The target is UPF0225 protein GCM10011492_24180 from Micrococcales, possibly a single domain of it.

Target sequence: MSRIQATATEVSRPPEKAMPTRSPTGMEFKTFDTAQQPKGSGTVVVGRSTVWTMSTDDLCPCGSGKAYDDCCGPLLATEELASTAEQLMRSRYTAYFYGNREHLWRTWHPRTRPAEVTVDPSTTWTALRILDVRDGGPDDDTGVVEFVASYDGGELRERSRFAKRGGRWFYLDEES

Starting binder: EIKFKKSFKYVEINGKEFEIKEEDLKIEEEDDDFLFAYTRIEIEEGKYVYVYGYIEDDGEFYVDSIYRKKLQ

Computed backbone of the complex, before any changes:
């Protein structure tokens, strides 16, 4: 039996990381999964982890107020899809928090996805605040989410565009 | 752990290679130059995975994710 998203399911607390140089309009990303296929991801389906989790106080880093296992966890573990653009956005923040590049890769629209997705290990994300949500509901196929993501030493504010294709929400790019 | 071989039509699951056959792809949606598609692969008797990805203008299928159940 192959390993399933072991990094997302079995290791929920990656090392703290710092972000590279960042502009107000967003971050530049690269992927490390292109070695075998020019545009494909090495996304995994893994045999299960048998780790007993005893923590019910592990709140999701995305700031929803829910436990990680009831919020972003299933999305990062490839057990569920985001139902809304906001849910996807929160899961992508959580992916940056833990350094889960596979989730970022598979949720990035292929037209706009960088050749490599990178997560700066020296960035310590500390908070996410959703400022506005336009469309992006369960029955929509486009949406916009404006947010502030805080880290040690600064904040990033962005209005992000999302599209739903083939039943899956994808991050597109920053709205101008 | 899933590993991709040089052939774009293979996935490796639990040390075994499974071919992704073009005739088994189900197209879900077209967006500009991309056809979003998936296929189901039986990895053991009675056990399946769903391989998702997209077909580009070059006609090749690129895998982006694998799930244990059909999405939606």
């Amino acid at each position: 039996m192959s390993r399933i998203q072991a990094t997302a399911t079995e290791v929920s607390r990656p090392p703290e990381k710092a972000m590279p140089t960042r502009s107000p309009t967003g971050m530049e990303f690269k992927t490390f999964d292109t070695a075998q296929q020019p545009k494909g991801s090495g996304t995994v389906v893994v045999g299960r982890s048998t780790v007993w989790t005893m923590s019910t106080d592990d709140l999701c880093p995305c700031g929803s107020g829910k436990a990680y296992d009831d919020c972003c966890g299933p999305l990062l573990a490839t057990e569920e899809l985001a139902s809304t653009a906001e849910q996807l956005m929160r899961s992508r923040y959580t992916a940056y928090f833990y350094g889960n590049r596979e989730h970022l890769w598979r949720t990035w629209h292929p037209r706009t996805r960088p050749a490599e997705v990178t997560v700066d290990p020296s960035t310590t994300w500390t908070a996410l605040r959703i400022l506005d949500v336009r469309d992006g509901g369960p029955d929509d196929d486009t949406g916009v989410v404006e947010f502030v993501a805080s880290y040690d030493g600064g904040e990033l504010r962005e209005r992000s565009r999302f599209a739903k294709r083939g039943g899956r929400w994808f991050y597109l790019d920053e709205e101008s | 752990e899933i590993k991709f071989k040089k052939s774009f039509k293979y996935v490796e699951i639990n040390g075994k290679e499974f071919e992704i056959k073009e005739e088994d792809l189900k197209i879900e949606e077209e967006d500009d130059d991309f056809l979003f598609a998936y296929t189901r692969i039986e990895i053991e008797e009675g056990k399946y995975v769903y391989v998702y990805g997209y077909i580009e203008d070059d006609g090749e299928f690129y895998v982006d994710s694998i799930y244990r159940k059909k999405l939606q």

Every structure and every effect on binding described here comes from computation rather than experiment.

Problem 1. The starting minibinder is the first incumbent, the design to beat. What does K5I, in one of its loops, do?

Solution. The modelled interface is essentially unchanged. The binder moves a little, but neither lysine nor isoleucine keeps hold of the target, which probably explains why losing the charge matters little. The incumbent stays.

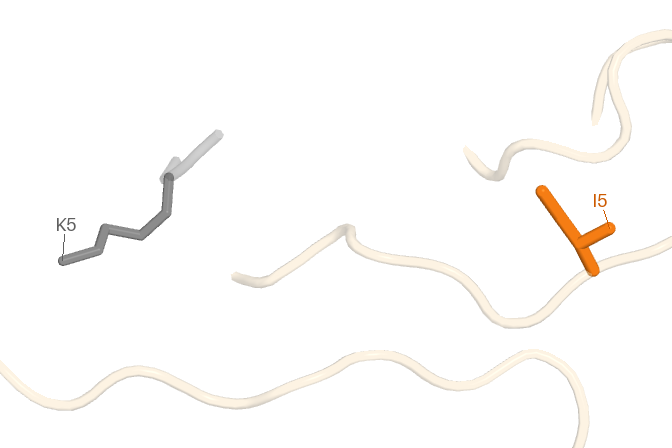
K5I with the old binder overlaid on the new pose and no target residue near enough to draw; close-ups show old side chains gray, new ones orange and target residues blue. Dashes in these pictures mark polar contacts in a single prediction; some don't hold up in repeat predictions, and the text doesn't count them.

Problem 2. How does D64E, in the binder's strand 7, fare?

Solution. The mutant is far less likely to bind, by the model, and is dropped. Asp64 forms a salt bridge with the target's Arg168, whereas with glutamate no reliable placement of the binder emerges. The charge is the same and the side chain only one methylene longer, so reach appears to matter here.

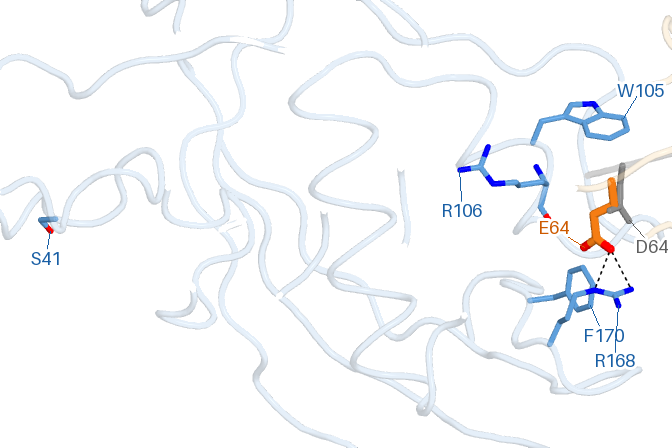
D64E with target Trp105, Arg106, Arg168 and Phe170.

Problem 3. What follows from N14D, in a binder loop?

Solution. Predicted binding stays about level, and the incumbent remains. Neither the amide nor the acid has a lasting contact with the target. As the binder resettles, its Lys69 gains a hydrogen bond to the backbone of target Glu79, without evident benefit.

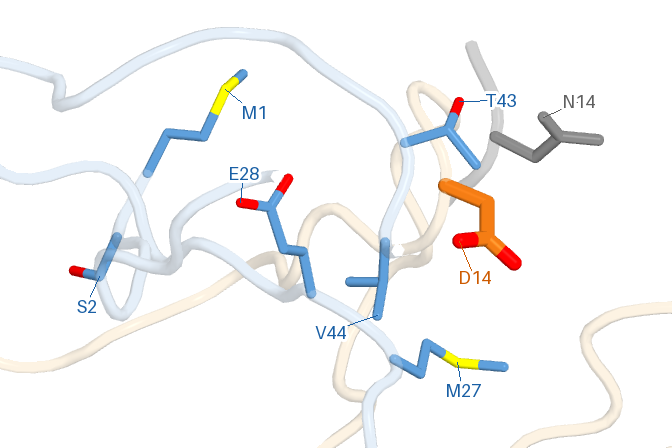
N14D with target Met27, Glu28, Thr43 and Val44.

Problem 4. What happens with D64Y in strand 7?

Solution. The modelled interface deteriorates sharply, and the mutant is discarded. Tyrosine cannot supply the charge that pairs Asp64 with target Arg168, and the model finds no convincing complex. Both replacements tried here are larger than aspartate, suggesting a site suited to a short acid.

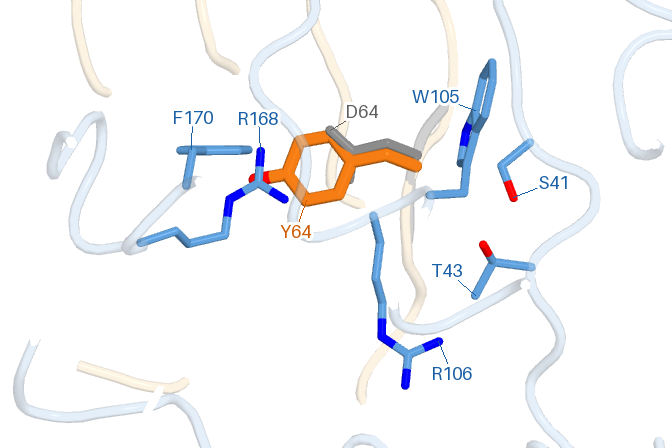
D64Y overlaid on the earlier design's pose, with target Trp105, Arg106, Arg168 and Phe170.

Problem 5. How does E28L/E29D, in strand 4, compare with the incumbent?

Solution. This mutant is expected to be a stronger binder and becomes the incumbent. Glu28 rested against target Gly166, which Leu28 only grazes. Asp29 keeps the glutamate's contact with target Arg165 and its hydrogen bond to the Gly166 backbone, and now also lies against Gly166. Binder Asp31 settles against target His109. A shorter acid may let the strand fit this loop more snugly, but neither replacement is tested alone, so the credit belongs to the pair.

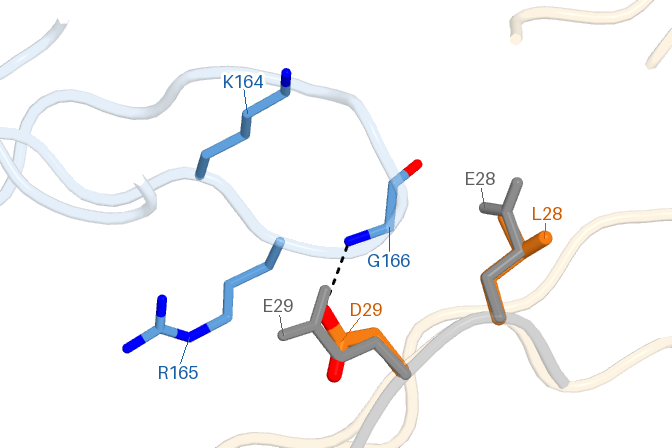
E28L/E29D with target Lys164, Arg165 and Gly166.

Problem 6. With E28L/E29D in place, what does S65M in strand 7 do?

Solution. The modelled interface improves, and Met65 is carried forward. Serine touched target Arg106 and made a hydrogen bond to Arg168. Methionine gives up that bond but lies against Thr78, Leu81, Arg106 and Arg168. Its flexible, nonpolar chain plausibly suits a patch formed by leucine, threonine and the hydrocarbon stems of the arginines. In the adjusted complex, binder Leu28 also closes onto target Gly166, and Asp64 gains a salt bridge with target Arg113.

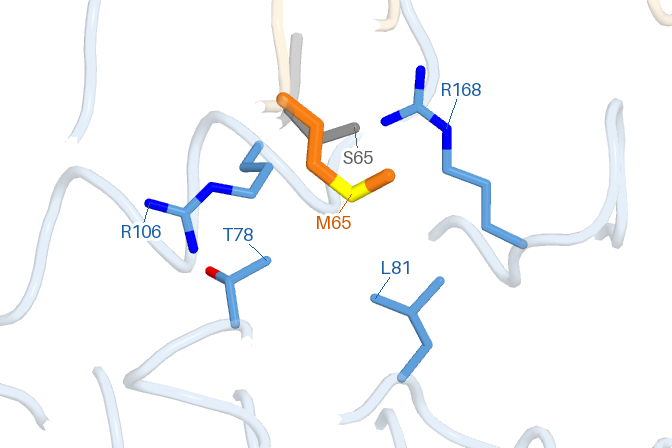
S65M with the old binder overlaid on the new pose, beside target Thr78, Leu81, Arg106 and Arg168.

Problem 7. What is the effect of V63P, also in strand 7?

Solution. By the model, the mutant is more likely to bind, so it takes over as incumbent. Valine and proline alike only brush target Trp105, and the contacts do not explain the gain. The binder moves somewhat, perhaps reflecting a change in the backbone just ahead of Asp64 and Met65.

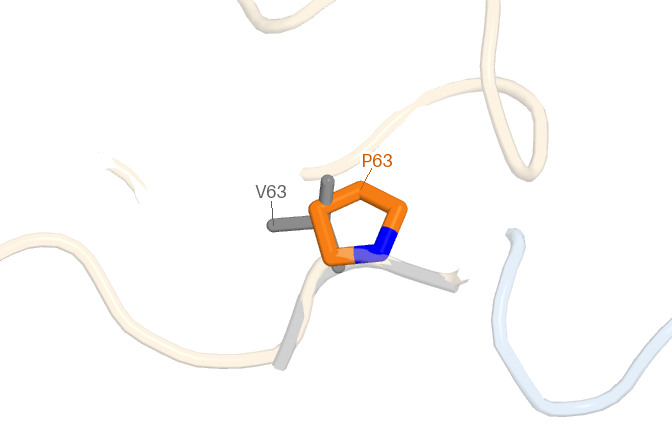
V63P with the old binder overlaid on the new pose and no target residue near enough to draw.

Problem 8. Does F4L, in strand 1, change anything?

Solution. Expected binding is much the same, and the incumbent is kept. Neither phenylalanine nor leucine engages the target consistently, so the smaller hydrophobic side chain seems to be tolerated, despite some movement of the binder.

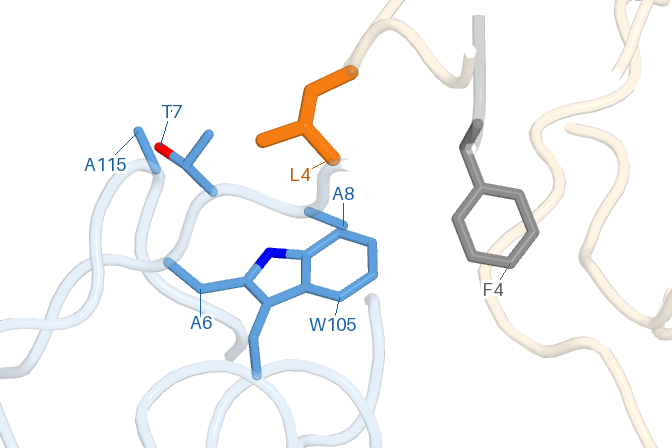
F4L with the old binder overlaid on the new pose, beside target Ala6, Thr7, Ala8 and Trp105.

Problem 9. How does N14D/I66V, pairing a loop replacement with one in strand 7, fare?

Solution. The modelled interface neither improves nor deteriorates appreciably, and the pair is not adopted. Position 14 again lacks a stable contact. Ile66 only skims target Thr78, as does valine, so the missing carbon probably had little to do at the interface.

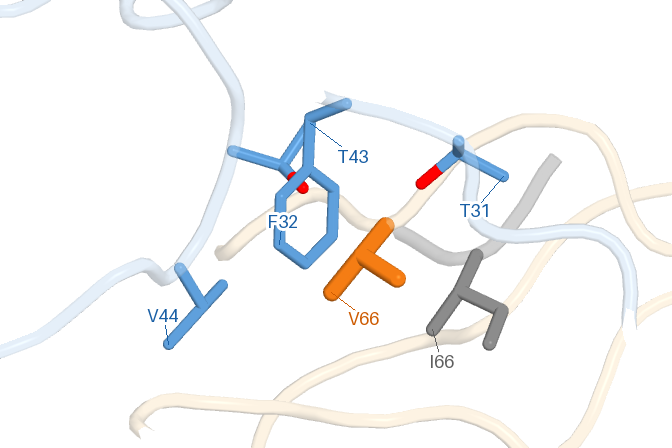
I66V with target Thr31, Phe32, Thr43 and Val44.

Problem 10. What comes of P63I/I66V in strand 7?

Solution. The mutant is about as likely to bind as the incumbent, by the model, and does not displace it. Ile63 brushes target Trp105, as proline did, and also Val44, while Val66 stays in faint contact with Thr78. At least alongside Val66, proline is dispensable, which cautions against attributing its earlier gain to a unique backbone shape.

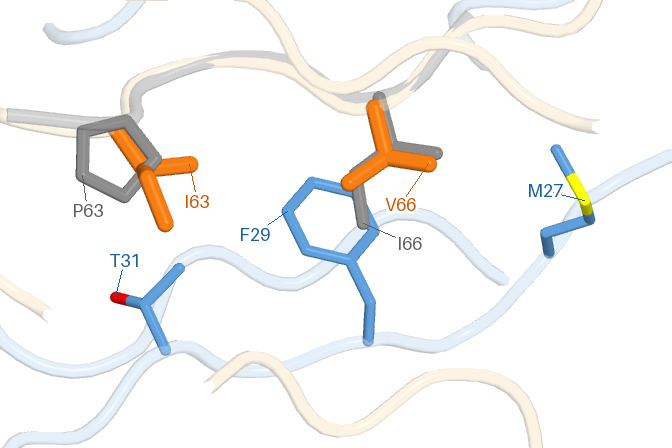
P63I/I66V with the old binder overlaid on the new pose, beside target Met27, Phe29 and Thr31.

Problem 11. What does M65D do in strand 7?

Solution. The mutant is expected to be a much weaker binder, and Met65 stays. Aspartate touches target Arg106 and forms a salt bridge with it, but loses methionine's contacts with Thr78, Leu81 and Arg168, and the binder docks differently. Together with the serine result, this suggests that spanning the patch with a nonpolar chain is worth more than a short polar group's bond to a nearby arginine.

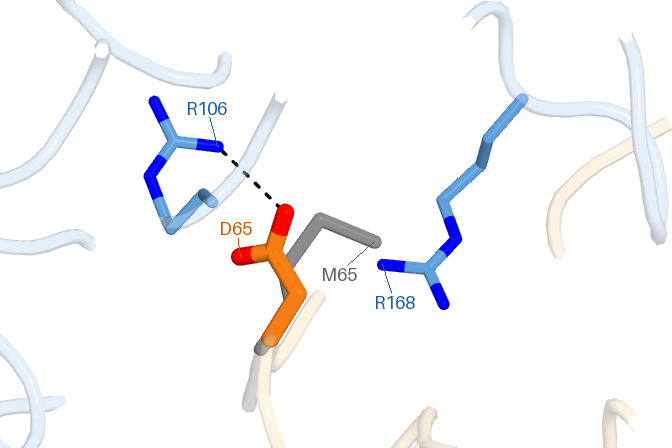
M65D with the old binder overlaid on the new pose, beside target Arg106 and Arg168.

Problem 12. How does Y10I, in strand 2, affect the design?

Solution. Little changes in predicted binding, so the incumbent holds. The binder adjusts its position, but neither the aromatic ring nor the branched chain makes a persistent contact with the target, a likely reason for the indifference.

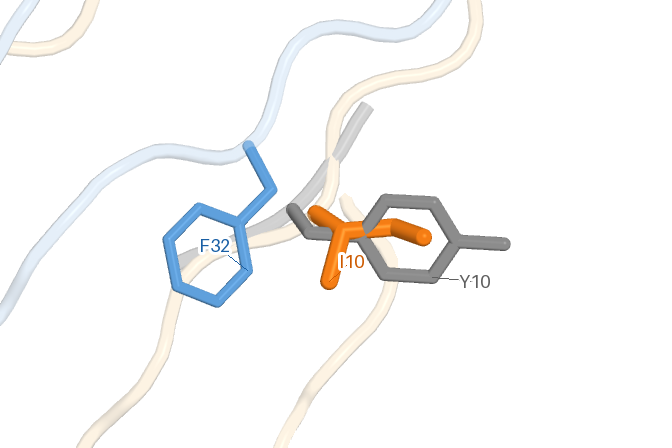
Y10I with the old binder overlaid on the new pose, beside target Phe32.

Problem 13. What results from F36Y, in strand 5?

Solution. The modelled interface comes out about even, and Phe36 is retained. Phenylalanine sits against target Pro110, Arg165 and Phe170. Tyrosine keeps Arg165, loses Pro110 and Phe170, and adds a hydrogen bond to His109, while binder Asp33 gains a salt bridge with target Arg111. The new polar interactions seem to offset the lost nonpolar ones.

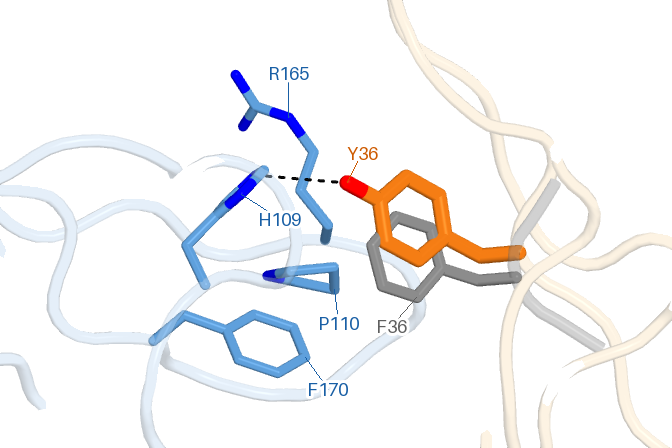
F36Y with target His109, Pro110, Arg165 and Phe170.

Problem 14. How does D64E fare in the present incumbent, which carries E28L/E29D/V63P/S65M?

Solution. The modelled interface deteriorates severely, and Asp64 stays. Here aspartate lies against target Trp105 and forms salt bridges with Arg113 and Arg168. Glutamate preserves the salt bridges but loses Trp105. As the binder moves, its Leu71 leaves target Arg168, although Tyr54 gains a hydrogen bond to Arg113. Charge pairing alone is apparently insufficient: the longer acid may hold the strand at a less favorable distance, consistent with the other results at this position.

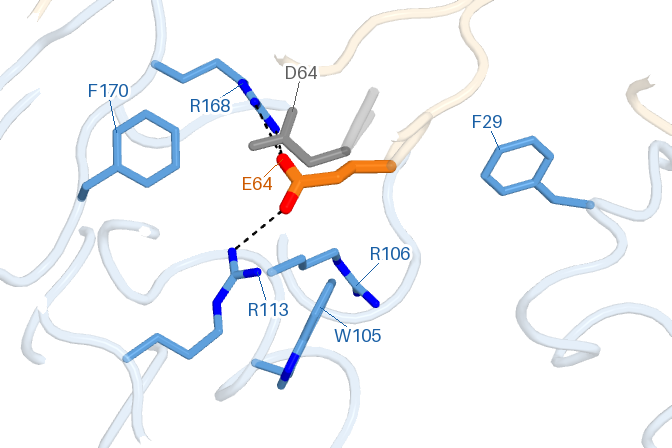
D64E with target Trp105, Arg106, Arg113 and Arg168.

Problem 15. What is the consequence of Y67L, in strand 7?

Solution. The mutant is less likely to bind, by the model, and is set aside. Tyr67 covers Thr78, Glu80 and Leu81 in a target loop, whereas leucine only just reaches Thr78. Being hydrophobic seems not to be enough; the ring's length and broad face probably provide the coverage.

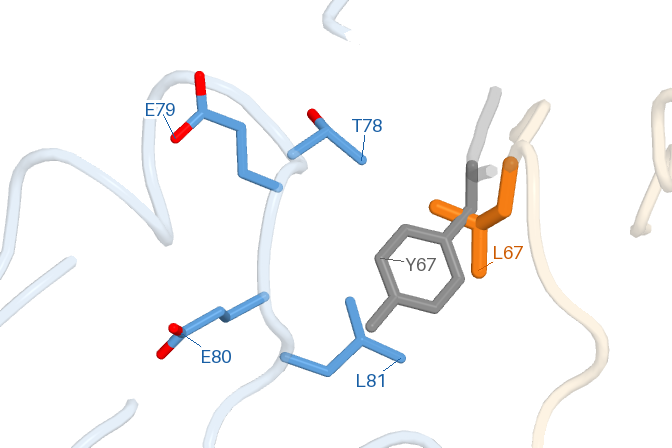
Y67L with target Thr78, Glu79, Glu80 and Leu81.

Problem 16. How does F34W, in strand 5, compare?

Solution. A weaker binder is expected, so Phe34 remains. Both rings rest against target Pro110 and Arg111, and those contacts alone do not account for the decline. The binder does take up a different orientation, possibly to accommodate the bulkier indole.

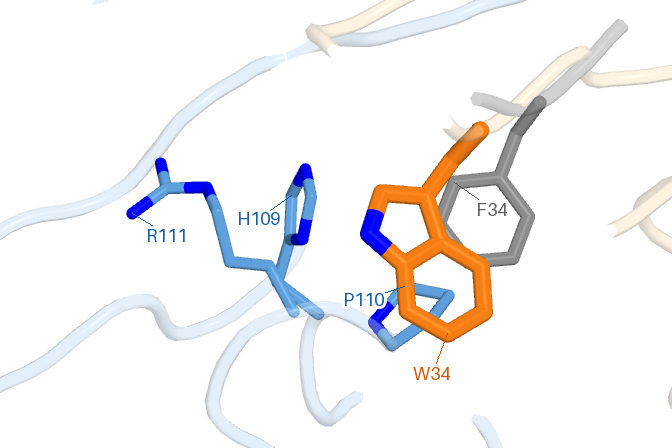
F34W with target His109, Pro110 and Arg111.

The best design overall carries E28L/E29D/V63P/S65M. It is expected to be a much stronger binder than the starting design, and its interface is predicted with confidence.

Final binder: EIKFKKSFKYVEINGKEFEIKEEDLKILDEDDDFLFAYTRIEIEEGKYVYVYGYIEDDGEFYPDMIYRKKLQ

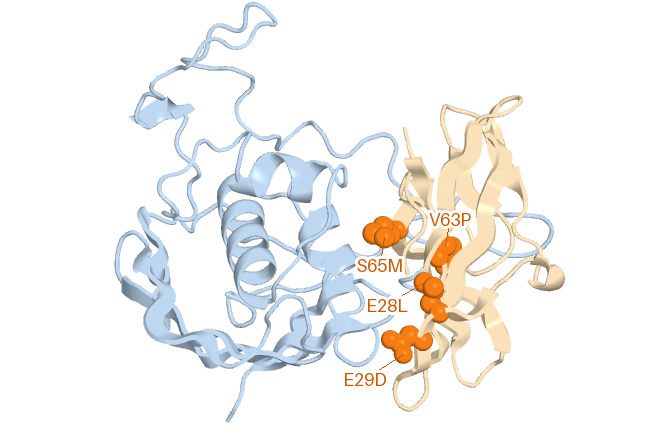
The final complex, with the target pale blue, the binder pale orange and the side chains that differ from the start as orange spheres.

The predictions favor a binder that meets this target's arginines with well-placed acids and covers the nonpolar patches beside them. Strand 7 is especially sensitive. Binder position 64 calls for aspartate, paired with target Arg113 and Arg168 beside Trp105. Position 65 favors a long nonpolar chain such as methionine across Thr78, Leu81, Arg106 and Arg168, and position 67 favors tyrosine's broad ring over Thr78, Glu80 and Leu81. Proline at 63 helps relative to valine, though isoleucine does about as well when accompanied by Val66.

Elsewhere, the model favors binder Leu28 and Asp29 together against target Gly166, with Asp29 also meeting Arg165. Phenylalanine suits position 34, against Pro110 and Arg111, while 36 accepts phenylalanine or tyrosine. Binder Asp31 and Asp32 pair with target Arg165 and Arg111 respectively, and Tyr54 and Leu71 lie against Pro110 and Leu81, but none of these binder positions is tested by replacement.

The predictions argue most strongly against glutamate or tyrosine at 64 and aspartate at 65, and also against leucine at 67 and tryptophan at 34. The replacements tried at 4, 5, 10, 14 and 66, which have little or no contact with the target, offer no clear predicted gain.